Reading the interface of a minibinder against RfaH

The binder covers a largely hydrophobic surface of strands, loops and helix, dotted with polar and charged side chains, on the bacterial transcription antitermination protein RfaH.

Target sequence: MQWYLVHTKPRQEVCAQQNLEQQGYECYLPLLHKEKVRRGALTLSSEALFPRYLFIRLGAGLTSKSWAPIRSTKGVSRLVTFGTEPAKISNDLVLALQAAQQSEAAPVERAFTPGQRVQLVEGALSGIEGIFLEADGERRVMVLIEMLSKPVSVAVAPGSLRKIL

Starting binder, a helical design of 84 residues: SPRLDNISVLVALARETLMDDGDSDDGMQAIFVLLEVLLAKIETPEEARESFGLMIAAAQSEEMKELLRLVRDKKIKKIREENQ

A model of the two together, with the target as the first chain:
């Protein structure tokens, strides 16, 4: 079994996933869960982490002719290729993406004080120092990275920070 | 090789996000997810320079370019320290 990347029509990632799964394909659609205020109420929403992209798992030995049912599926635009060949994705890459999304964090509200020096300890920014600015919902916090030519505010998971004393 | 193919996929996704939405909160989150996985696949300074060069060129703001350079340089430093 081999993973490949599917390009969908705009805002049809879920539609494409559902239609491919109805045909018996295994799919992975990475989602971003975030809080939104709608009509004065707090709601949770799920949006595609990579707009217009999802992953599909196919049997070994597929050829370009074998992909016509996928390309003709409602919501699907095409399979992604590098040059003339479809982009092959290992199973461990899909697992790593899933693991990278599953940052669980302690509740943010009492862990850090605005202006407090912090260090990132997980993720791509691991080892980088910054200043805690504020919580951005329950799952994200804003950190100012002062070591750049222009300070940059980034949203990171609270569990990716530690205090520097 | 499968590792280099994975790097190419991750870089392609990162470049598209950087060109389309890299400076928004959602786009930055997608970039950081991709970077976390990408950094685990990069094993040499040359791979870091090539991958980050493509991403830096795609980034829309100088702030994102500077952040990517910082991440690149920290990864190269880490690789060199591990090879001591």

All structures here are modeled, and every verdict on binding is a prediction drawn from them, not a measurement. Each variant mutates the parent sequence, meaning the best binder so far, and is compared with it.

1. Problem: Binder Asn6, in helix 1, hydrogen-bonds to the backbone and side chain of target Ser90 and rests on target Leu93. Is a variant with alanine in place of Asn6 predicted to bind more strongly? Solution: No, far more weakly. No reliable pose emerges, plausibly because a methyl group cannot supply those hydrogen bonds.

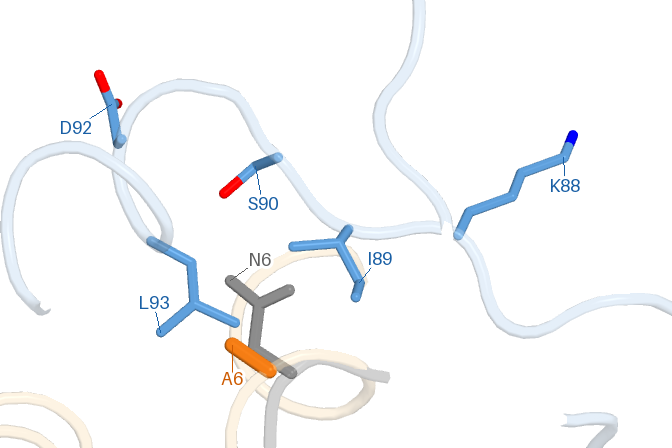
Alanine (orange) in place of binder Asn6 (gray), with target residues including Ser90 and Leu93 in blue. Each close-up shows one of several predicted models, with close polar atoms joined by dashes; only those that persist from model to model count as bonds in the text.

2. Problem: Binder Gln29, in helix 2, touches target Leu32 and hydrogen-bonds to target Arg140. Tyrosine in place of Gln29: gain, loss or wash? Solution: A large predicted loss. The binder cannot be placed with confidence; the ring may be too bulky here.

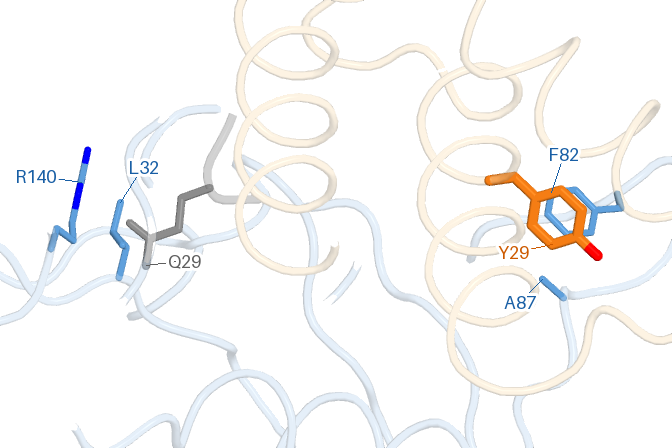
Tyrosine in place of Gln29, overlaid on the parent pose, with target Leu32 and Arg140.

3. Problem: Binder Asn6 still meets target Ser90 and Leu93. Sort aspartate in place of Asn6: stronger binder, weaker binder or no change? Solution: A far stronger predicted binder, which becomes the parent sequence. The contacts are unchanged, so they do not explain the gain, though a charged carboxylate may accept the same hydrogen bonds more favorably.

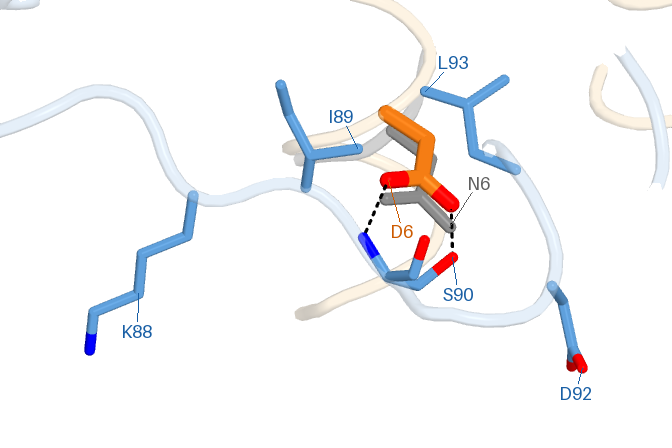
Aspartate in place of Asn6, with target Lys88, Ser90 and Leu93.

4. Problem: Binder Leu70, in helix 4, lies against target Ile128 and Met147. With valine in place of Leu70, does the binder hold on as well? Solution: No, it is predicted to hold on less well. Valine keeps no consistent contact, probably for lack of reach, although binder Met28 picks up target Val152.

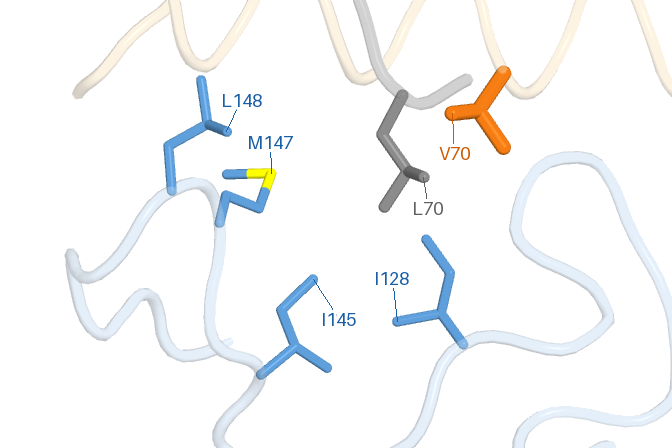
Valine in place of Leu70, with target Ile128 and Met147.

5. Problem: Binder Val33, in helix 2, sits on target Leu49. What would you expect methionine in place of Val33 to do to binding? Solution: Weaken it, by prediction. Methionine keeps that contact and adds target Leu97, Ala100 and Gln101, so lost contacts are not the explanation. Fitting in a long, flexible chain may cost more than it returns.

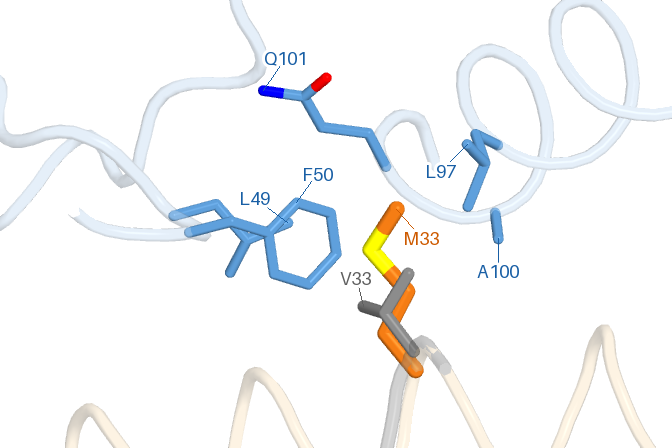
Methionine in place of Val33, with target Leu49, Leu97, Ala100 and Gln101.

6. Problem: Binder Gln29 now simply leans on target Arg140. Is a variant with lysine in place of Gln29 a stronger predicted binder? Solution: No, about equivalent, and it is not kept. Lysine leans on target Leu32 instead, suggesting that a slender chain can trade partners here.

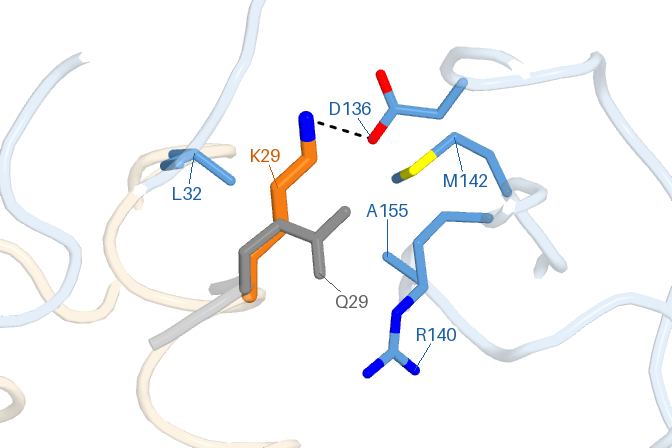
Lysine in place of Gln29, with target Leu32, Asp136 and Arg140.

7. Problem: Binder Ser8, in helix 1, contacts target Phe82. Glycine in place of Ser8: gain, loss or wash? Solution: A predicted wash, so serine stays. Glycine only grazes the ring, implying that this contact contributes little.

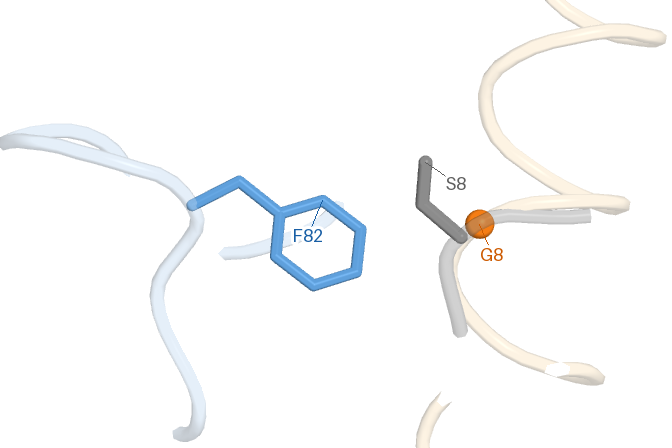
Glycine in place of Ser8, with target Phe82.

8. Problem: Binder Leu13, in helix 1, nestles against target Leu5 and Tyr53, while binder Lys74, in helix 4, brushes target Ser126 and Gly127. Sort phenylalanine in place of Leu13 plus arginine in place of Lys74: stronger, weaker or unchanged? Solution: Predicted weaker. The pose changes and neither new residue keeps a lasting contact. The ring may crowd its site, but the two mutations cannot be judged separately.

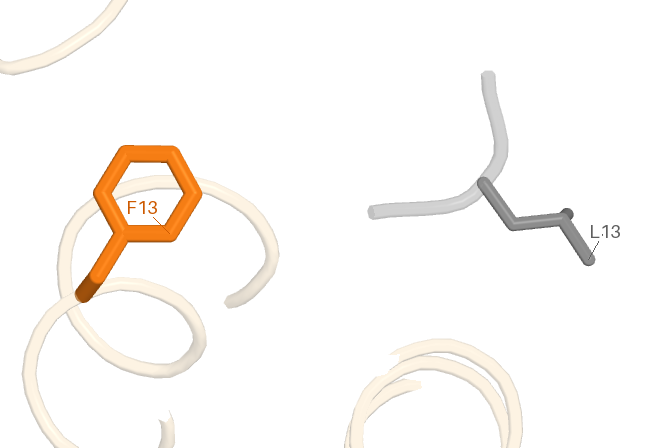
Phenylalanine in place of Leu13, with the parent overlaid on the variant's pose.

9. Problem: Binder Leu39, in helix 2, touches target Ala124. With proline in place of Leu39, does the binder hold on as well? Solution: Yes, about as well in the model, though leucine stays. Proline loses steady contact, while binder Leu13 gains target Phe50. Since proline usually disturbs helices, the tolerance is not fully explained.

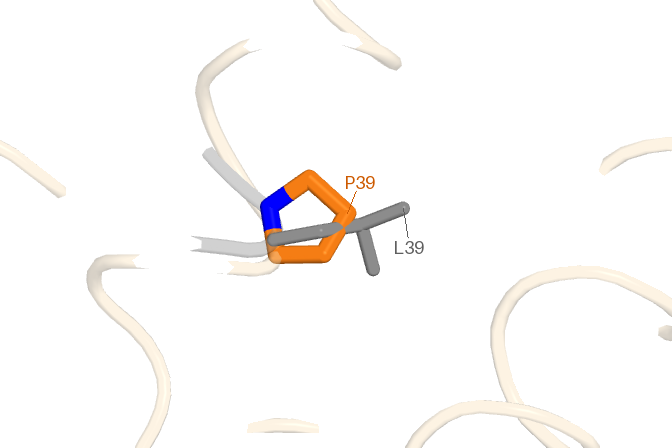
Proline in place of Leu39, with the parent overlaid on the variant's pose.

10. Problem: Binder Glu16, in helix 1, lies against target Tyr53 and hydrogen-bonds to it. What would you expect from tryptophan in place of Glu16? Solution: Much weaker predicted binding. No dependable pose results, perhaps because the large indole crowds the site and cannot replace the carboxylate as an acceptor.

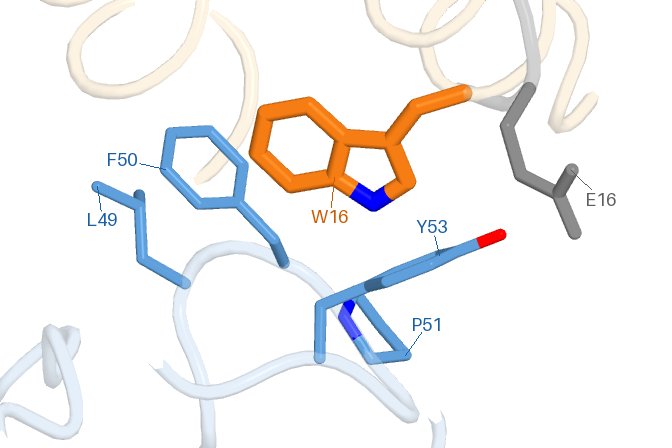
Tryptophan in place of Glu16, overlaid on the parent pose, with target Phe50 and Tyr53.

11. Problem: Binder Val9, in helix 1, presses on target Phe82 and Ile89. Is a variant with glutamate in place of Val9 a stronger predicted binder? Solution: No, a far weaker one. Its placement is uncertain, probably because burying a charge among nonpolar side chains is costly.

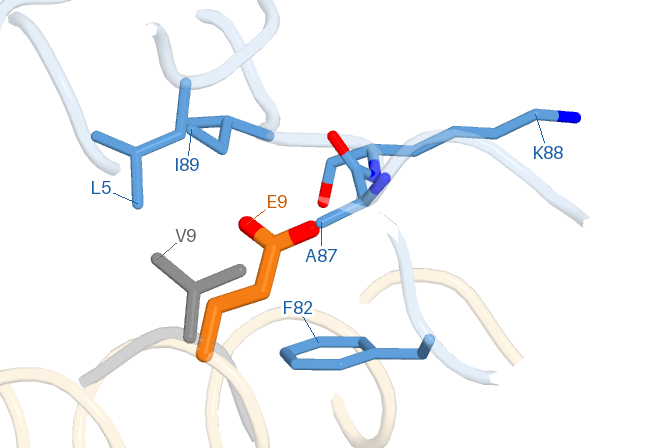
Glutamate in place of Val9, overlaid on the parent pose, with target Phe82 and Ile89.

12. Problem: Binder Asp6 bonds to both backbone and side chain of target Ser90 and touches target Leu93. Serine in place of Asp6: gain, loss or wash? Solution: A large predicted loss. The backbone hydrogen bond disappears while the other contacts remain, suggesting that this bond, the charge or both matter.

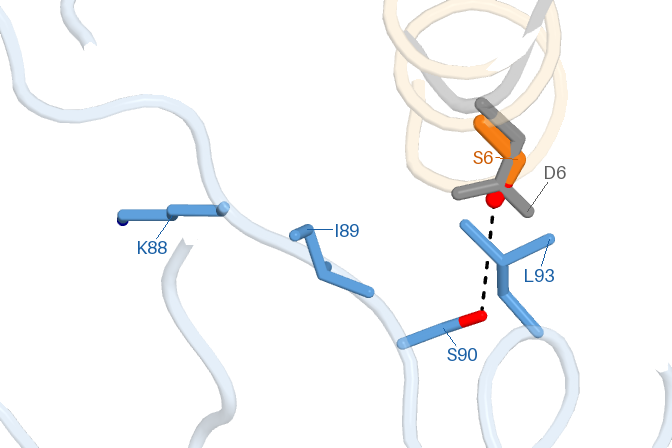
Serine in place of Asp6, with target Ser90 and Leu93.

13. Problem: In helix 2, binder Gln29 touches target Arg140 and binder Phe32 touches target Leu125. Sort lysine in place of Gln29 plus methionine in place of Phe32: stronger, weaker or unchanged? Solution: Predicted stronger, and both enter the parent sequence. Lysine meets target Leu32 and methionine keeps target Leu125; binder Leu13 and Glu66 gain target Phe50 and Leu148, respectively. Lysine alone makes little difference, so flexible methionine, by itself or with lysine, may let the helices settle better.

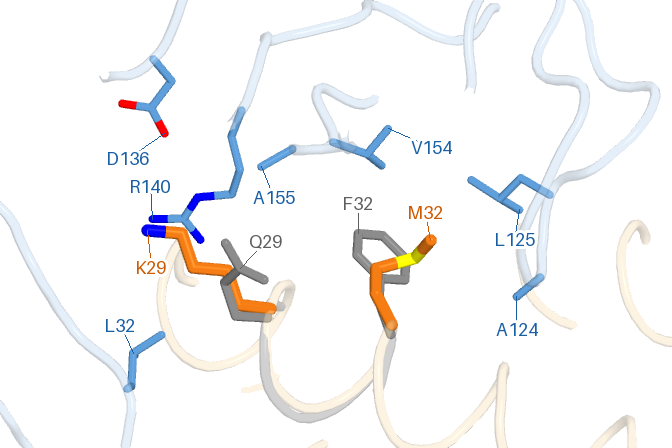
Lysine in place of Gln29 and methionine in place of Phe32, with target Leu32, Leu125 and Arg140.

14. Problem: Binder Val33 rests on target Leu49, and binder Glu36, a turn along helix 2, skims target Ala100. With glycine in place of Val33 and histidine in place of Glu36, does the binder hold on as well? Solution: No, its predicted hold is far poorer. No trustworthy pose appears. Glycine may remove packing and loosen the helix, but histidine could share the blame.

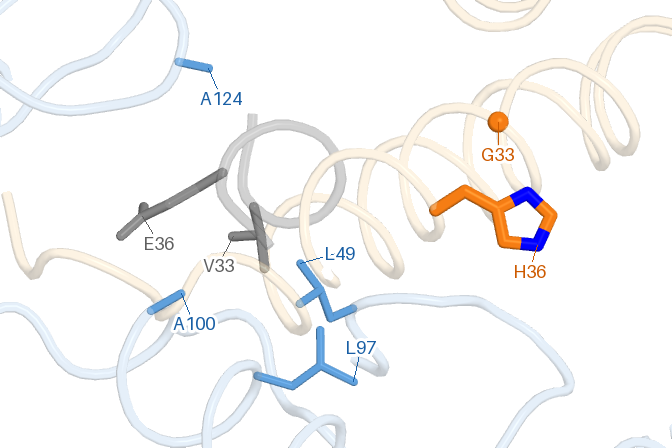
Glycine in place of Val33 and histidine in place of Glu36, overlaid on the parent pose, with target Leu49 and Ala100.

15. Problem: Binder Asp6 bonds to target Ser90 and lies against target Leu93. What would you expect from phenylalanine in place of Asp6? Solution: Much weaker predicted binding. In a different pose, the ring meets target Leu49, Leu97 and Ala100, which apparently cannot make up for the lost hydrogen bonds.

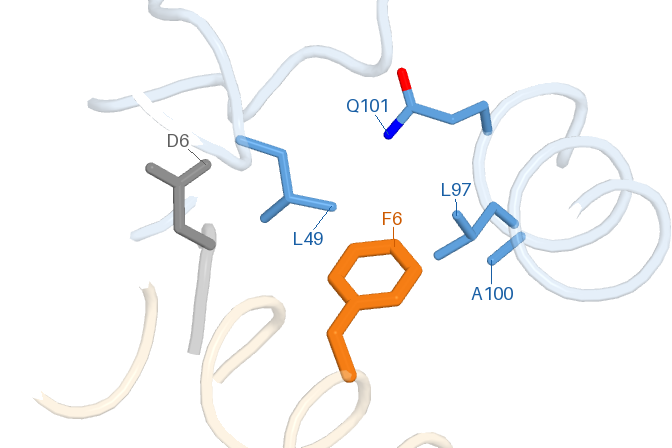
Phenylalanine in place of Asp6, the parent overlaid on the variant's pose, with target Leu49, Leu97 and Ala100.

16. Problem: Binder Asp6 again starts against target Ser90 and Leu93. Is a variant with lysine in place of Asp6 a stronger predicted binder? Solution: No, a far weaker one. The pose shifts, leaving lysine on target Leu49 and Leu97, probably because its long, positive side chain cannot accept hydrogen bonds.

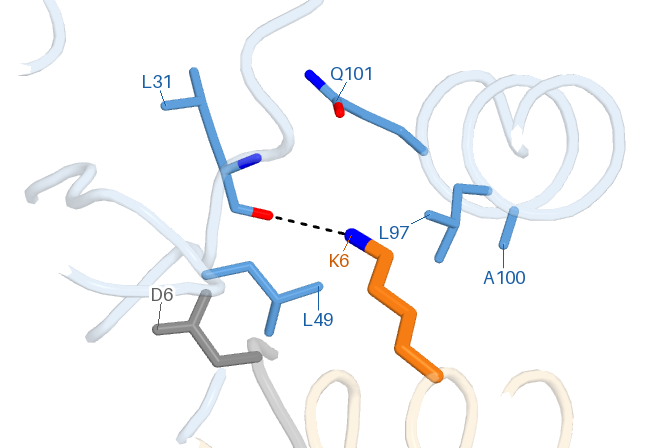
Lysine in place of Asp6, the parent overlaid on the variant's pose, with target Leu49 and Leu97.

17. Problem: Binder Ala12, in helix 1, touches target Phe82. Phenylalanine in place of Ala12: gain, loss or wash? Solution: A predicted gain, and it is kept. The ring reaches target Leu5, Tyr53, Val80 and Phe82, likely filling hydrophobic space that alanine leaves open. Binder Asp5 also picks up target Lys88.

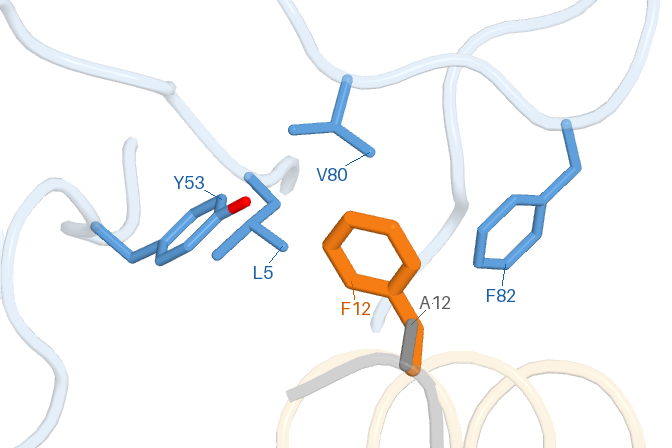
Phenylalanine in place of Ala12, with target Leu5, Tyr53, Val80 and Phe82.

The best design overall carries Asp6, Phe12, Lys29 and Met32 and is predicted to bind far better than the start, with a confidently modeled interface: SPRLDDISVLVFLARETLMDDGDSDDGMKAIMVLLEVLLAKIETPEEARESFGLMIAAAQSEEMKELLRLVRDKKIKKIREENQ

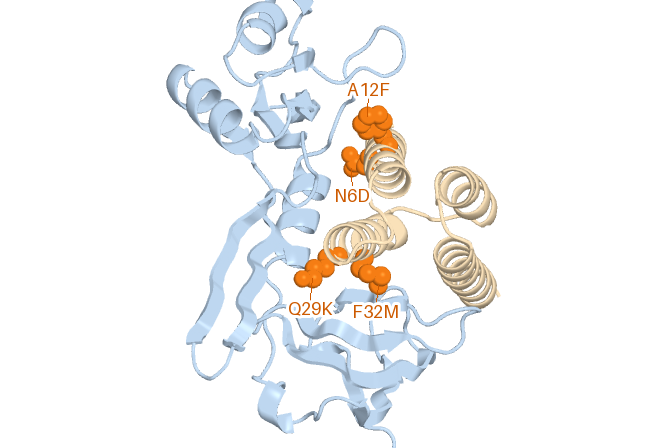
The final complex, with target pale blue, binder pale orange and side chains that differ from the start as orange spheres.

On binder helix 1, the predictions favor aspartate at position 6 to bond with target Ser90, and glutamate at 16 to bond with target Tyr53. Between them, nonpolar Val9, Phe12 and Leu13 cover the patch around target Leu5 and Phe82. On helix 2, they favor compact valine at 33 against target Leu49, and methionine at 32 paired with lysine at 29, which forms a salt bridge with target Asp136 in the final model. On helix 4, they favor leucine's reach at 70 toward target Ile128. Binder positions 8 and 39 tolerate the mutations tried.

The predictions argue against replacing the aspartate at binder position 6, placing a negative charge at 9, shortening 70 or lengthening 33. They favor an aromatic ring at 12, where it meets a hydrophobic patch, but not tryptophan at 16 or tyrosine at 29.